# Side-chain replacements in a minibinder against a DNA methylase domain

The target is a DNA methylase adenine-specific domain-containing protein.

Target sequence: MKRDFALIKPNAETGEHEVMTITLFDNPTEADMAARAIYGATAYAKESSQYDVQLPAIVKEGTFYNYKMKELRGEDGKLSFVRVGETPAEYIPTPAEQIAELKKRNEELEEVLDQLVLKSLGGA

Starting minibinder sequence: QTLELKLDGKKFSDGDEITVIDEDTGEKFRLVRRIEEKRGRKRPAFELRDEDGNKLRQISQVPKDNAEETVYQYLAFFLKNR

Co-folded model of the target and the binder:
């Protein structure tokens, strides 16, 4: 089963672990080989299939962060981009996790409804 | 080991396609631009397919300012290691 992997290159000047691309691989060993073959010996892969990673992005303390970029237009009409922030990439639950959470919430809602019905019948 | 990529700096649109030729074998492949939509967001992707249209590999995201080089490097890796 192919999964999305981020290929990550540490930037020696900034210390940031930059996400260079996101690609499908069969397994982490294949992804690591690709990272090192393409981006050098310090590069590595991290599975990103359950995170909403949006390039440009980095890895910091084991977590994906998406940069926020602002477009600036200079007086000569040239565009530039400025980093204005970063946010953790959102977790993407699996279908099984989503079903389990919906079942739990439905059970909780049924309990609340049962209590409301009991209060109504009890004639408060 | 050597990949010829006929992009010429052209911007790809959804469904655009180019021929990728493995210079060592002469084998032809199709690189197809796709715009995937996930949770309301459009995400540019590139699919590598054989001549018959079978999907071999996918690059799910590339950097905006270095897309062509990123695609070329990745394809060279895939063709060498297939």
């Amino acid at each position: 089963m192919k999964r999305d992997f981020a290929l990550i290159k540490p930037n020696a000047e900034t210390g940031e672990h930059e996400v260079m691309t996101i690609t499908l691989f069969d397994n982490p060993t294949e992804a690591d080989m690709a990272a090192r073959a393409i981006y050098g010996a310090t590069a590595y892969a991290k599975e990103s299939s359950q995170y909403d990673v949006q390039l440009p992005a980095i890895v910091k303390e084991g977590t994906f962060y998406n940069y926020k970029m602002k477009e600036l237009r200079g007086e000569d009409g040239k565009l530039s981009f400025v980093r204005v922030g970063e946010t953790p990439a959102e977790y993407i639950p699996t279908p099984a996790e989503q079903i389990a959470e919906l079942k739990k919430r439905n059970e909780e809602l049924e309990e609340v409804l049962d209590q409301l019905v009991l209060k109504s019948l009890g004639g408060a | 080991q050597t990949l010829e990529l006929k992009l010429d700096g052209k911007k790809f649109s959804d469904g655009d396609e180019i021929t990728v030729i493995d210079e060592d074998t002469g084998e032809k492949f199709r690189l197809v631009r796709r715009i995937e939509e996930k949770r309301g967001r459009k995400r540019p992707a590139f699919e590598l397919r054989d001549e018959d249209g079978n999907k071999l590999r996918q690059i799910s995201q590339v950097p905006k300012d270095n897309a062509e080089e990123t695609v070329y490097q990745y394809l060279a890796f895939f063709l060498k290691n297939r």

Nothing here is measured in a lab: every structure and every effect on binding is a computed prediction.

## Q73W

Q: The starting design is our baseline, and its helix residue Q73 rests against target I38. Is Q73W likely to make the binder stickier?

A: No, likely far less sticky. The mutant has no reliable modelled pose, so there are no new contacts to inspect. Tryptophan may be too bulky here.

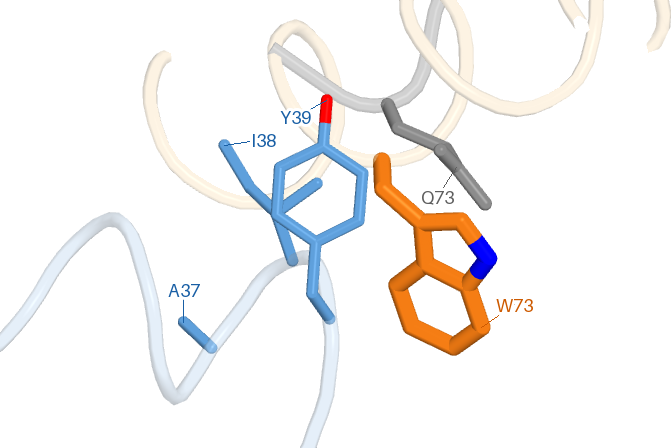
Q73W near target A37, I38 and Y39, with the old side chain gray, the new one orange and target residues blue. Here and below, any dashes link polar atoms that lie close in one sampled model; the discussion ignores those that don't recur across predictions.

## S60N and Y74L

Q: Binder S60, on strand 4, hydrogen-bonds to target D4 and pairs backbones with target I22. Binder Y74, on the helix, lies against target T23 and F25. Does predicted binding go up, down or stay flat with S60N and Y74L?

A: Up, by a lot, and both replacements enter the baseline. N60 keeps serine's contacts, while L74 settles against target T21 and I38. Binder F77 trades target I38 for E30, and binder F78 reaches target T23. The smaller leucine may let the helix seat better, but neither replacement can be credited alone.

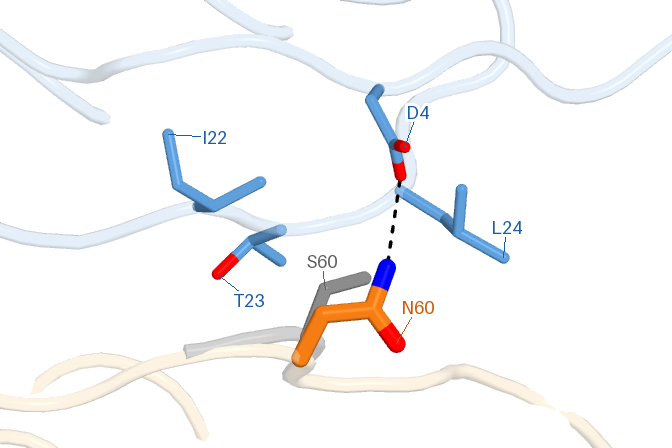
S60N beside target D4, I22, T23 and L24.

## F77I

Q: The binder's helix lays F77 across E30, M33, A34 and A37 of a target helix. Is the F77I mutant predicted to be a stronger binder?

A: No, a weaker one, so F77 stays. Isoleucine contacts only target I38, probably because a short, branched side chain cannot cover the surface that the flat ring spans.

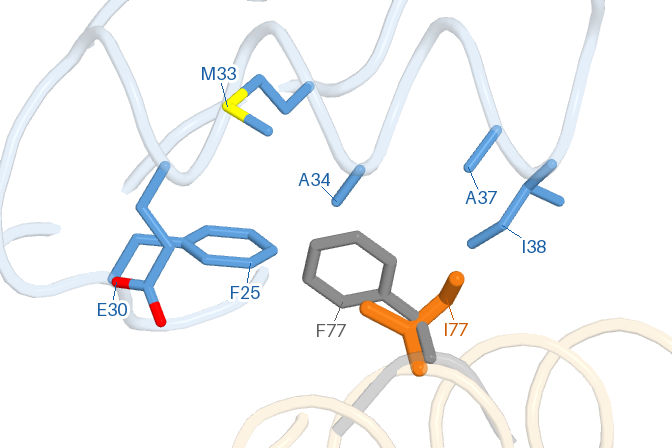
F77I among target E30, M33, A34, A37 and I38.

## R57W

Q: On strand 4, baseline R57 forms a salt bridge with target E30. Would R57W tighten or loosen the modelled grip?

A: Loosen it, and the baseline stands. W57 lies against target T23 and F25 and hydrogen-bonds to the target's L24 backbone, but binder F78 loses its hold on T23 and F25. The tryptophan seems to displace a useful neighbour.

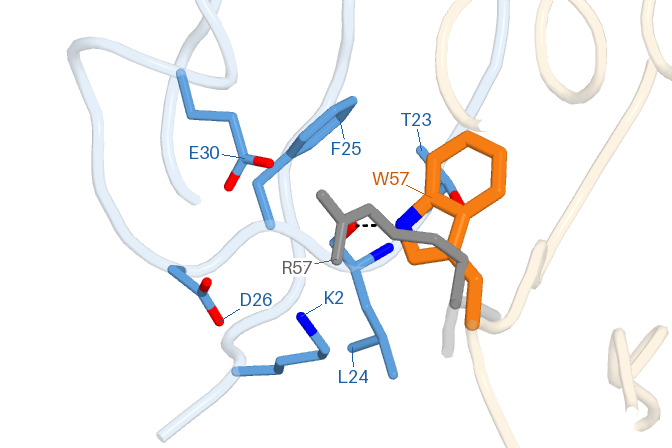
R57W near target T23, L24, F25 and E30.

## L74D

Q: Binder L74 nestles against target T21 and I38. Is L74D likely to make the binder stickier?

A: No, likely much less sticky, so leucine remains. D74 only grazes target T23 and I38, and nearby contacts shuffle, with binder R57 losing its bridge to target E30. A carboxylate is probably costly to strip of water beside this largely nonpolar patch.

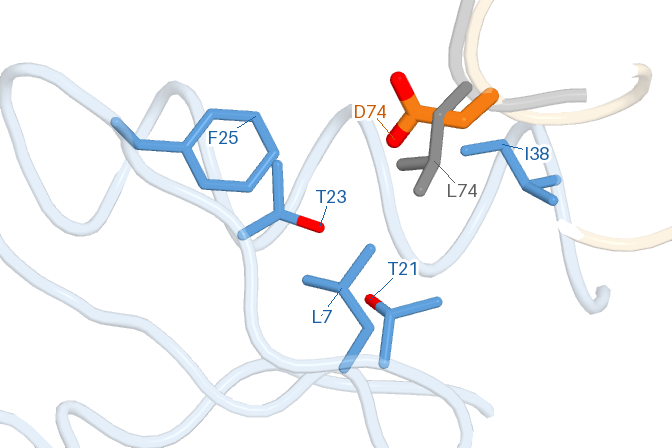
L74D near target T21, T23, F25 and I38.

## K42I

Q: Binder K42, on strand 3, makes no lasting contact with the target. Up, down or flat: what does K42I do to predicted binding?

A: Flat, and it is not kept. I42 finds no steady partner either. Binder R41 gains a hydrogen bond to target Q54 while binder K38 loses a salt bridge to target D4, changes that may offset each other.

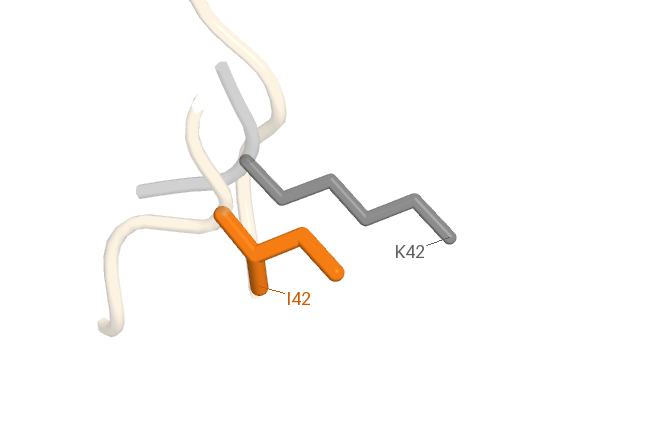
K42I, with no target residue close enough to be drawn.

## R57E

Q: R57E reverses the charge of the binder residue that pairs with target E30. Is this mutant expected to bind more strongly?

A: No, about as well, and R57 stays. E57 forms a salt bridge with target K2 instead. With both an acid and a base in reach, this position can apparently find a partner for either charge.

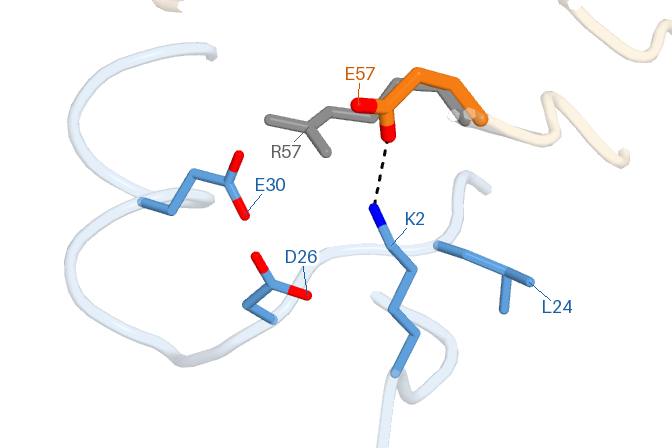
R57E near target K2, L24, D26 and E30.

## F77R

Q: F77R puts arginine where the binder's ring covers target E30, M33, A34 and A37. Would that tighten or loosen the predicted grip?

A: Loosen it sharply, and the mutant is dropped. No dependable pose emerges. Although target E30 is acidic, the rest of the patch is nonpolar and probably a poor home for a charge.

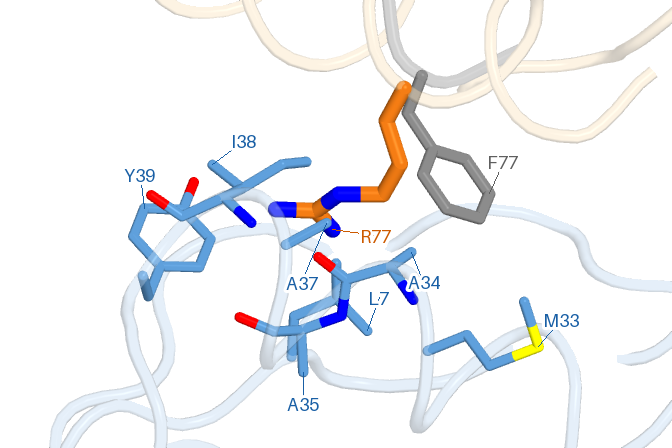
F77R, laid onto the earlier design's pose, near target M33, A34, A37 and I38.

## Q61Y

Q: Binder Q61, on strand 4, makes backbone hydrogen bonds with target T21 and I22, leans on I22 and L55, and hydrogen-bonds to the loop backbone at V53 and L55. Is Q61Y likely to make the binder stickier?

A: No, likely far less sticky, so Q61 remains. Y61 keeps the contacts with target T21 and I22 but loses those with V53 and L55. The ring may be too large to tuck in beside that loop.

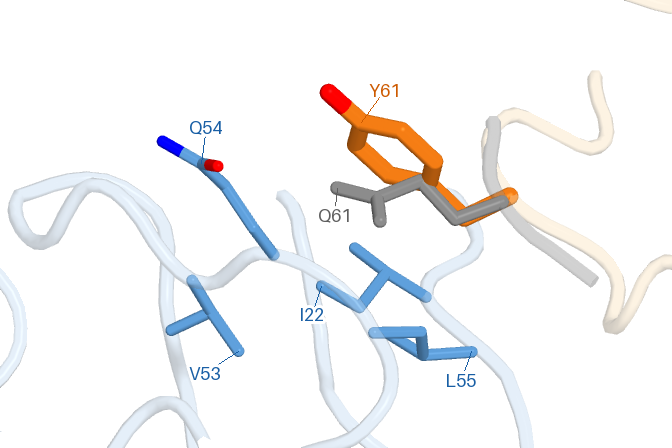
Q61Y beside target I22, V53, Q54 and L55.

## R43K

Q: Binder R43, on strand 3, forms a salt bridge with D52 in a target loop. Does R43K send predicted binding up, down or leave it flat?

A: Flat, and the baseline keeps arginine. Lysine makes the same bridge, suggesting that either positive side chain will serve.

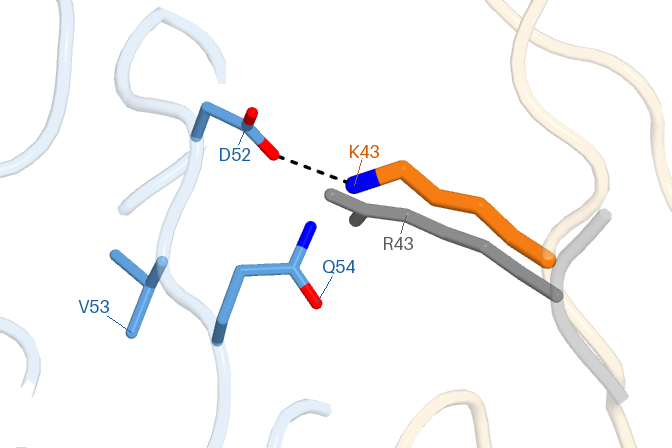
R43K near target D52, V53 and Q54.

## P63D and F77I

Q: Binder P63, in a loop, just brushes target M20 and L55, while binder F77 covers target E30, M33, A34 and A37. Is a mutant with P63D and F77I predicted to bind more strongly?

A: No, more weakly, and neither is kept. D63 rests on target M20 and pairs backbones with it, using an amide hydrogen that proline may have been unable to offer. But I77 reaches only target A34 and I38, and binder Q61 and L74 lose target T21. F77I alone is already unfavorable, and P63D does not rescue it.

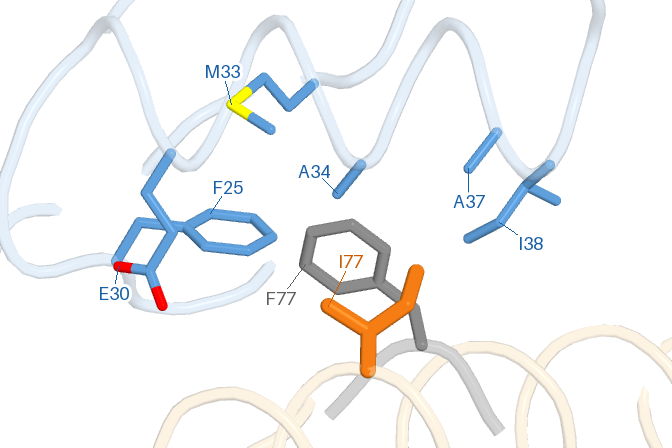
F77I, from the double mutant, near target E30, M33, A34, A37 and I38.

## N60E and F77L

Q: Binder N60 hydrogen-bonds to target D4 and pairs with target I22, while binder F77 lies along the target helix. Would N60E with F77L tighten or loosen the modelled grip?

A: Loosen it, so the baseline holds. E60 keeps the pairing and touches target L24, but puts a negative charge beside D4. L77 contacts only target A34 and I38. Charge repulsion, lost coverage or both could be responsible.

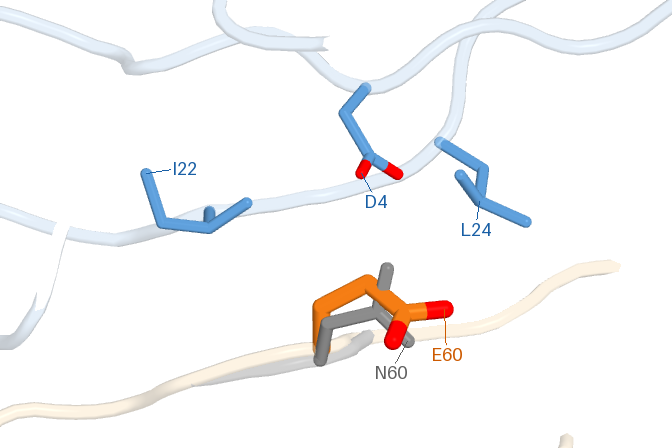
N60E beside target D4, I22 and L24.

## Q73M

Q: Binder Q73 still sits against target I38. Is Q73M likely to make the binder stickier?

A: No, likely unchanged, and Q73 stays. Methionine touches the same residue. Both side chains are slender and flexible, unlike tryptophan, so shape may matter more than polarity here.

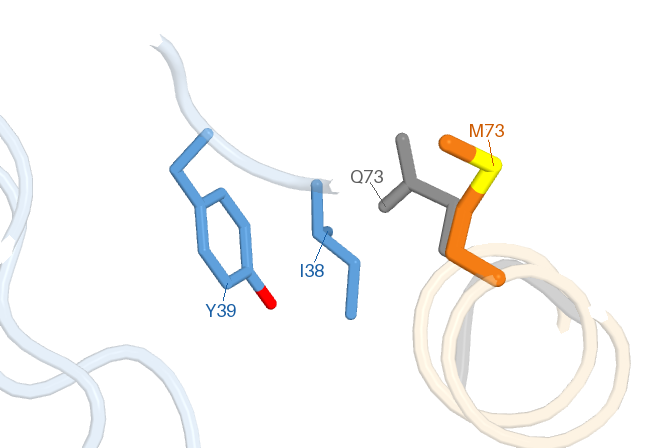
Q73M near target I38 and Y39.

## Q61V

Q: Binder Q61 links target T21 and I22 with the loop at V53 and L55. Up, down or flat: how does Q61V affect predicted binding?

A: Flat, and it is not adopted. Valine loses the loop hydrogen bonds but keeps the strand bonds and the packing on target I22 and L55. Binder N60 loses its bond to target D4, while binder R39 and R41 gain contacts, including an R41 bridge to target E90. Glutamine's loop bonds therefore look dispensable, at least with a compact replacement.

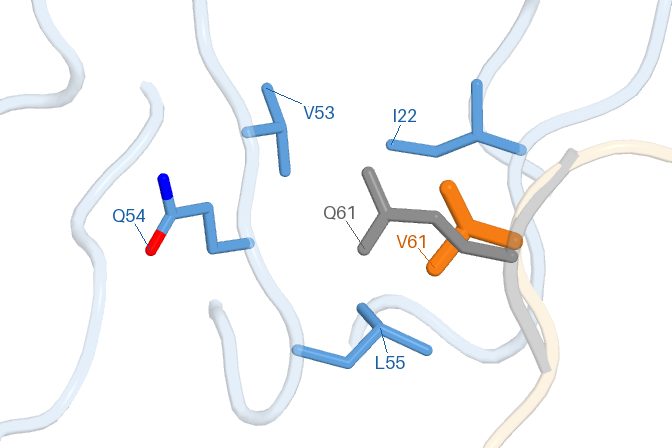
Q61V beside target I22, V53, Q54 and L55.

## E36I

Q: Binder E36, on strand 2, has no steady partner on the target. Is the E36I mutant predicted to be a stronger binder?

A: Yes, stronger, and it becomes the baseline. I36 has no steady partner either, so contacts do not explain the gain. Isoleucine favors strands and might steady the binder's sheet, but that is conjecture.

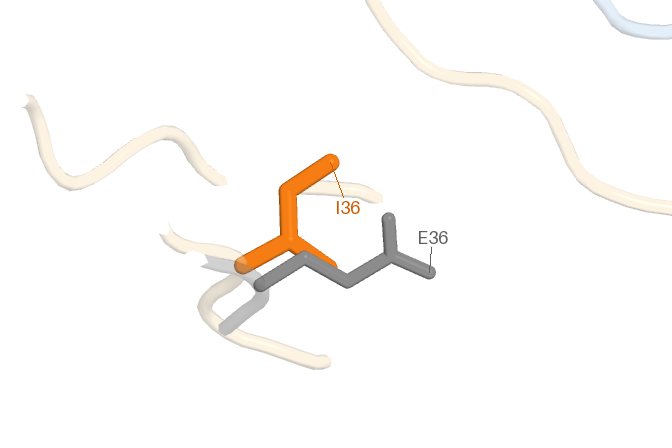
E36I, with no target residue near enough to be drawn.

## N60K and Q73F

Q: In the new baseline, N60 still bonds to target D4 and I22, and Q73 touches target I38. Would N60K with Q73F tighten or loosen the predicted grip?

A: Loosen it, and both are set aside. K60 keeps the backbone pairing, forms a salt bridge with target D4 and touches target L24, while F73 rests on target I38. These favorable-looking contacts do not explain the loss. Another ring at binder position 73 is a suspect, but the two effects cannot be separated.

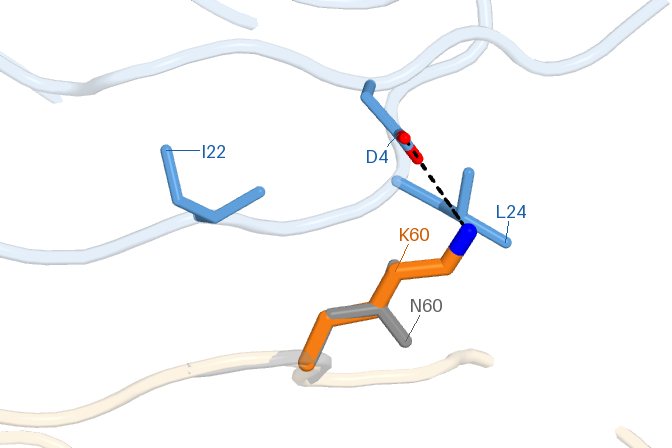
N60K beside target D4, I22 and L24.

## R57H and Q61L

Q: Binder R57 bridges to target E30 while lying near the like-charged K2, and binder Q61 contacts target T21, I22, V53 and L55. Are R57H and Q61L together likely to make the binder stickier?

A: No, likely much less sticky, and neither is carried forward. H57 only skims target K2, L24 and E30, and binder F77 loses target E30. L61 keeps the same contacts that valine does. Leaving position 57 without a salt bridge may hurt, as may leucine's shape, but neither replacement is tested alone.

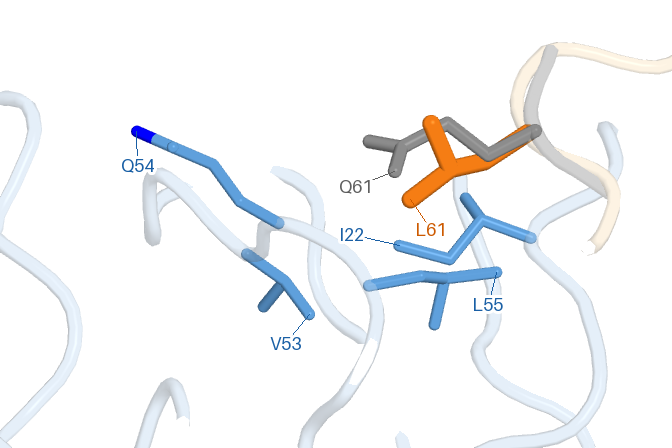
Q61L beside target I22, V53, Q54 and L55.

## What this target wants from a binder

The best design carries E36I, S60N and Y74L. It has a confidently modelled interface and is predicted to bind far better than the start.

Final sequence: QTLELKLDGKKFSDGDEITVIDEDTGEKFRLVRRIIEKRGRKRPAFELRDEDGNKLRQINQVPKDNAEETVYQLLAFFLKNR

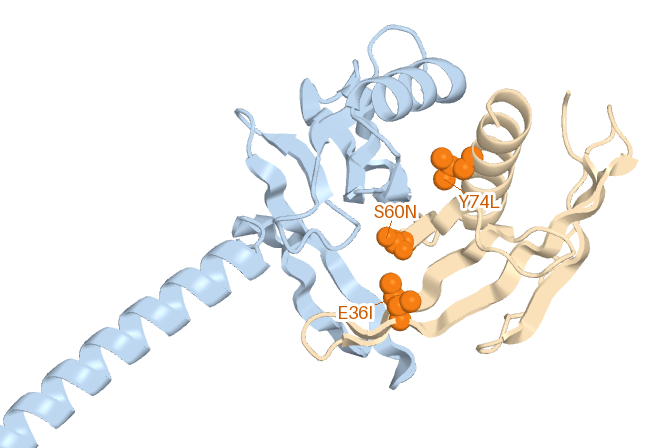
The final complex, with the target pale blue, the binder pale orange and side chains that differ from the start as orange spheres.

The predictions favor a binder strand that pairs backbones with target T21, I22 and L24 through positions 58, 60 and 61. Asparagine at 60 supplies a neutral partner for target D4, and glutamine or valine suits 61. Position 57 accepts either charge, reaching target E30 or K2.

On the binder's helix, they favor phenylalanine at 77 over target M33, A34 and A37, leucine at 74 against target T21 and I38, and a slender side chain at 73, with binder F78 resting on target T23 and F25.

Positive binder residues complete the modelled interface: R39, R41 and R43 meet target D52, with lysine also serving at 43, and K38 meets target D4. Away from the contacts, isoleucine is favored at binder position 36.

The predictions argue against aspartate at binder position 74, arginine or isoleucine at 77, tryptophan at 57 or 73, and tyrosine at 61.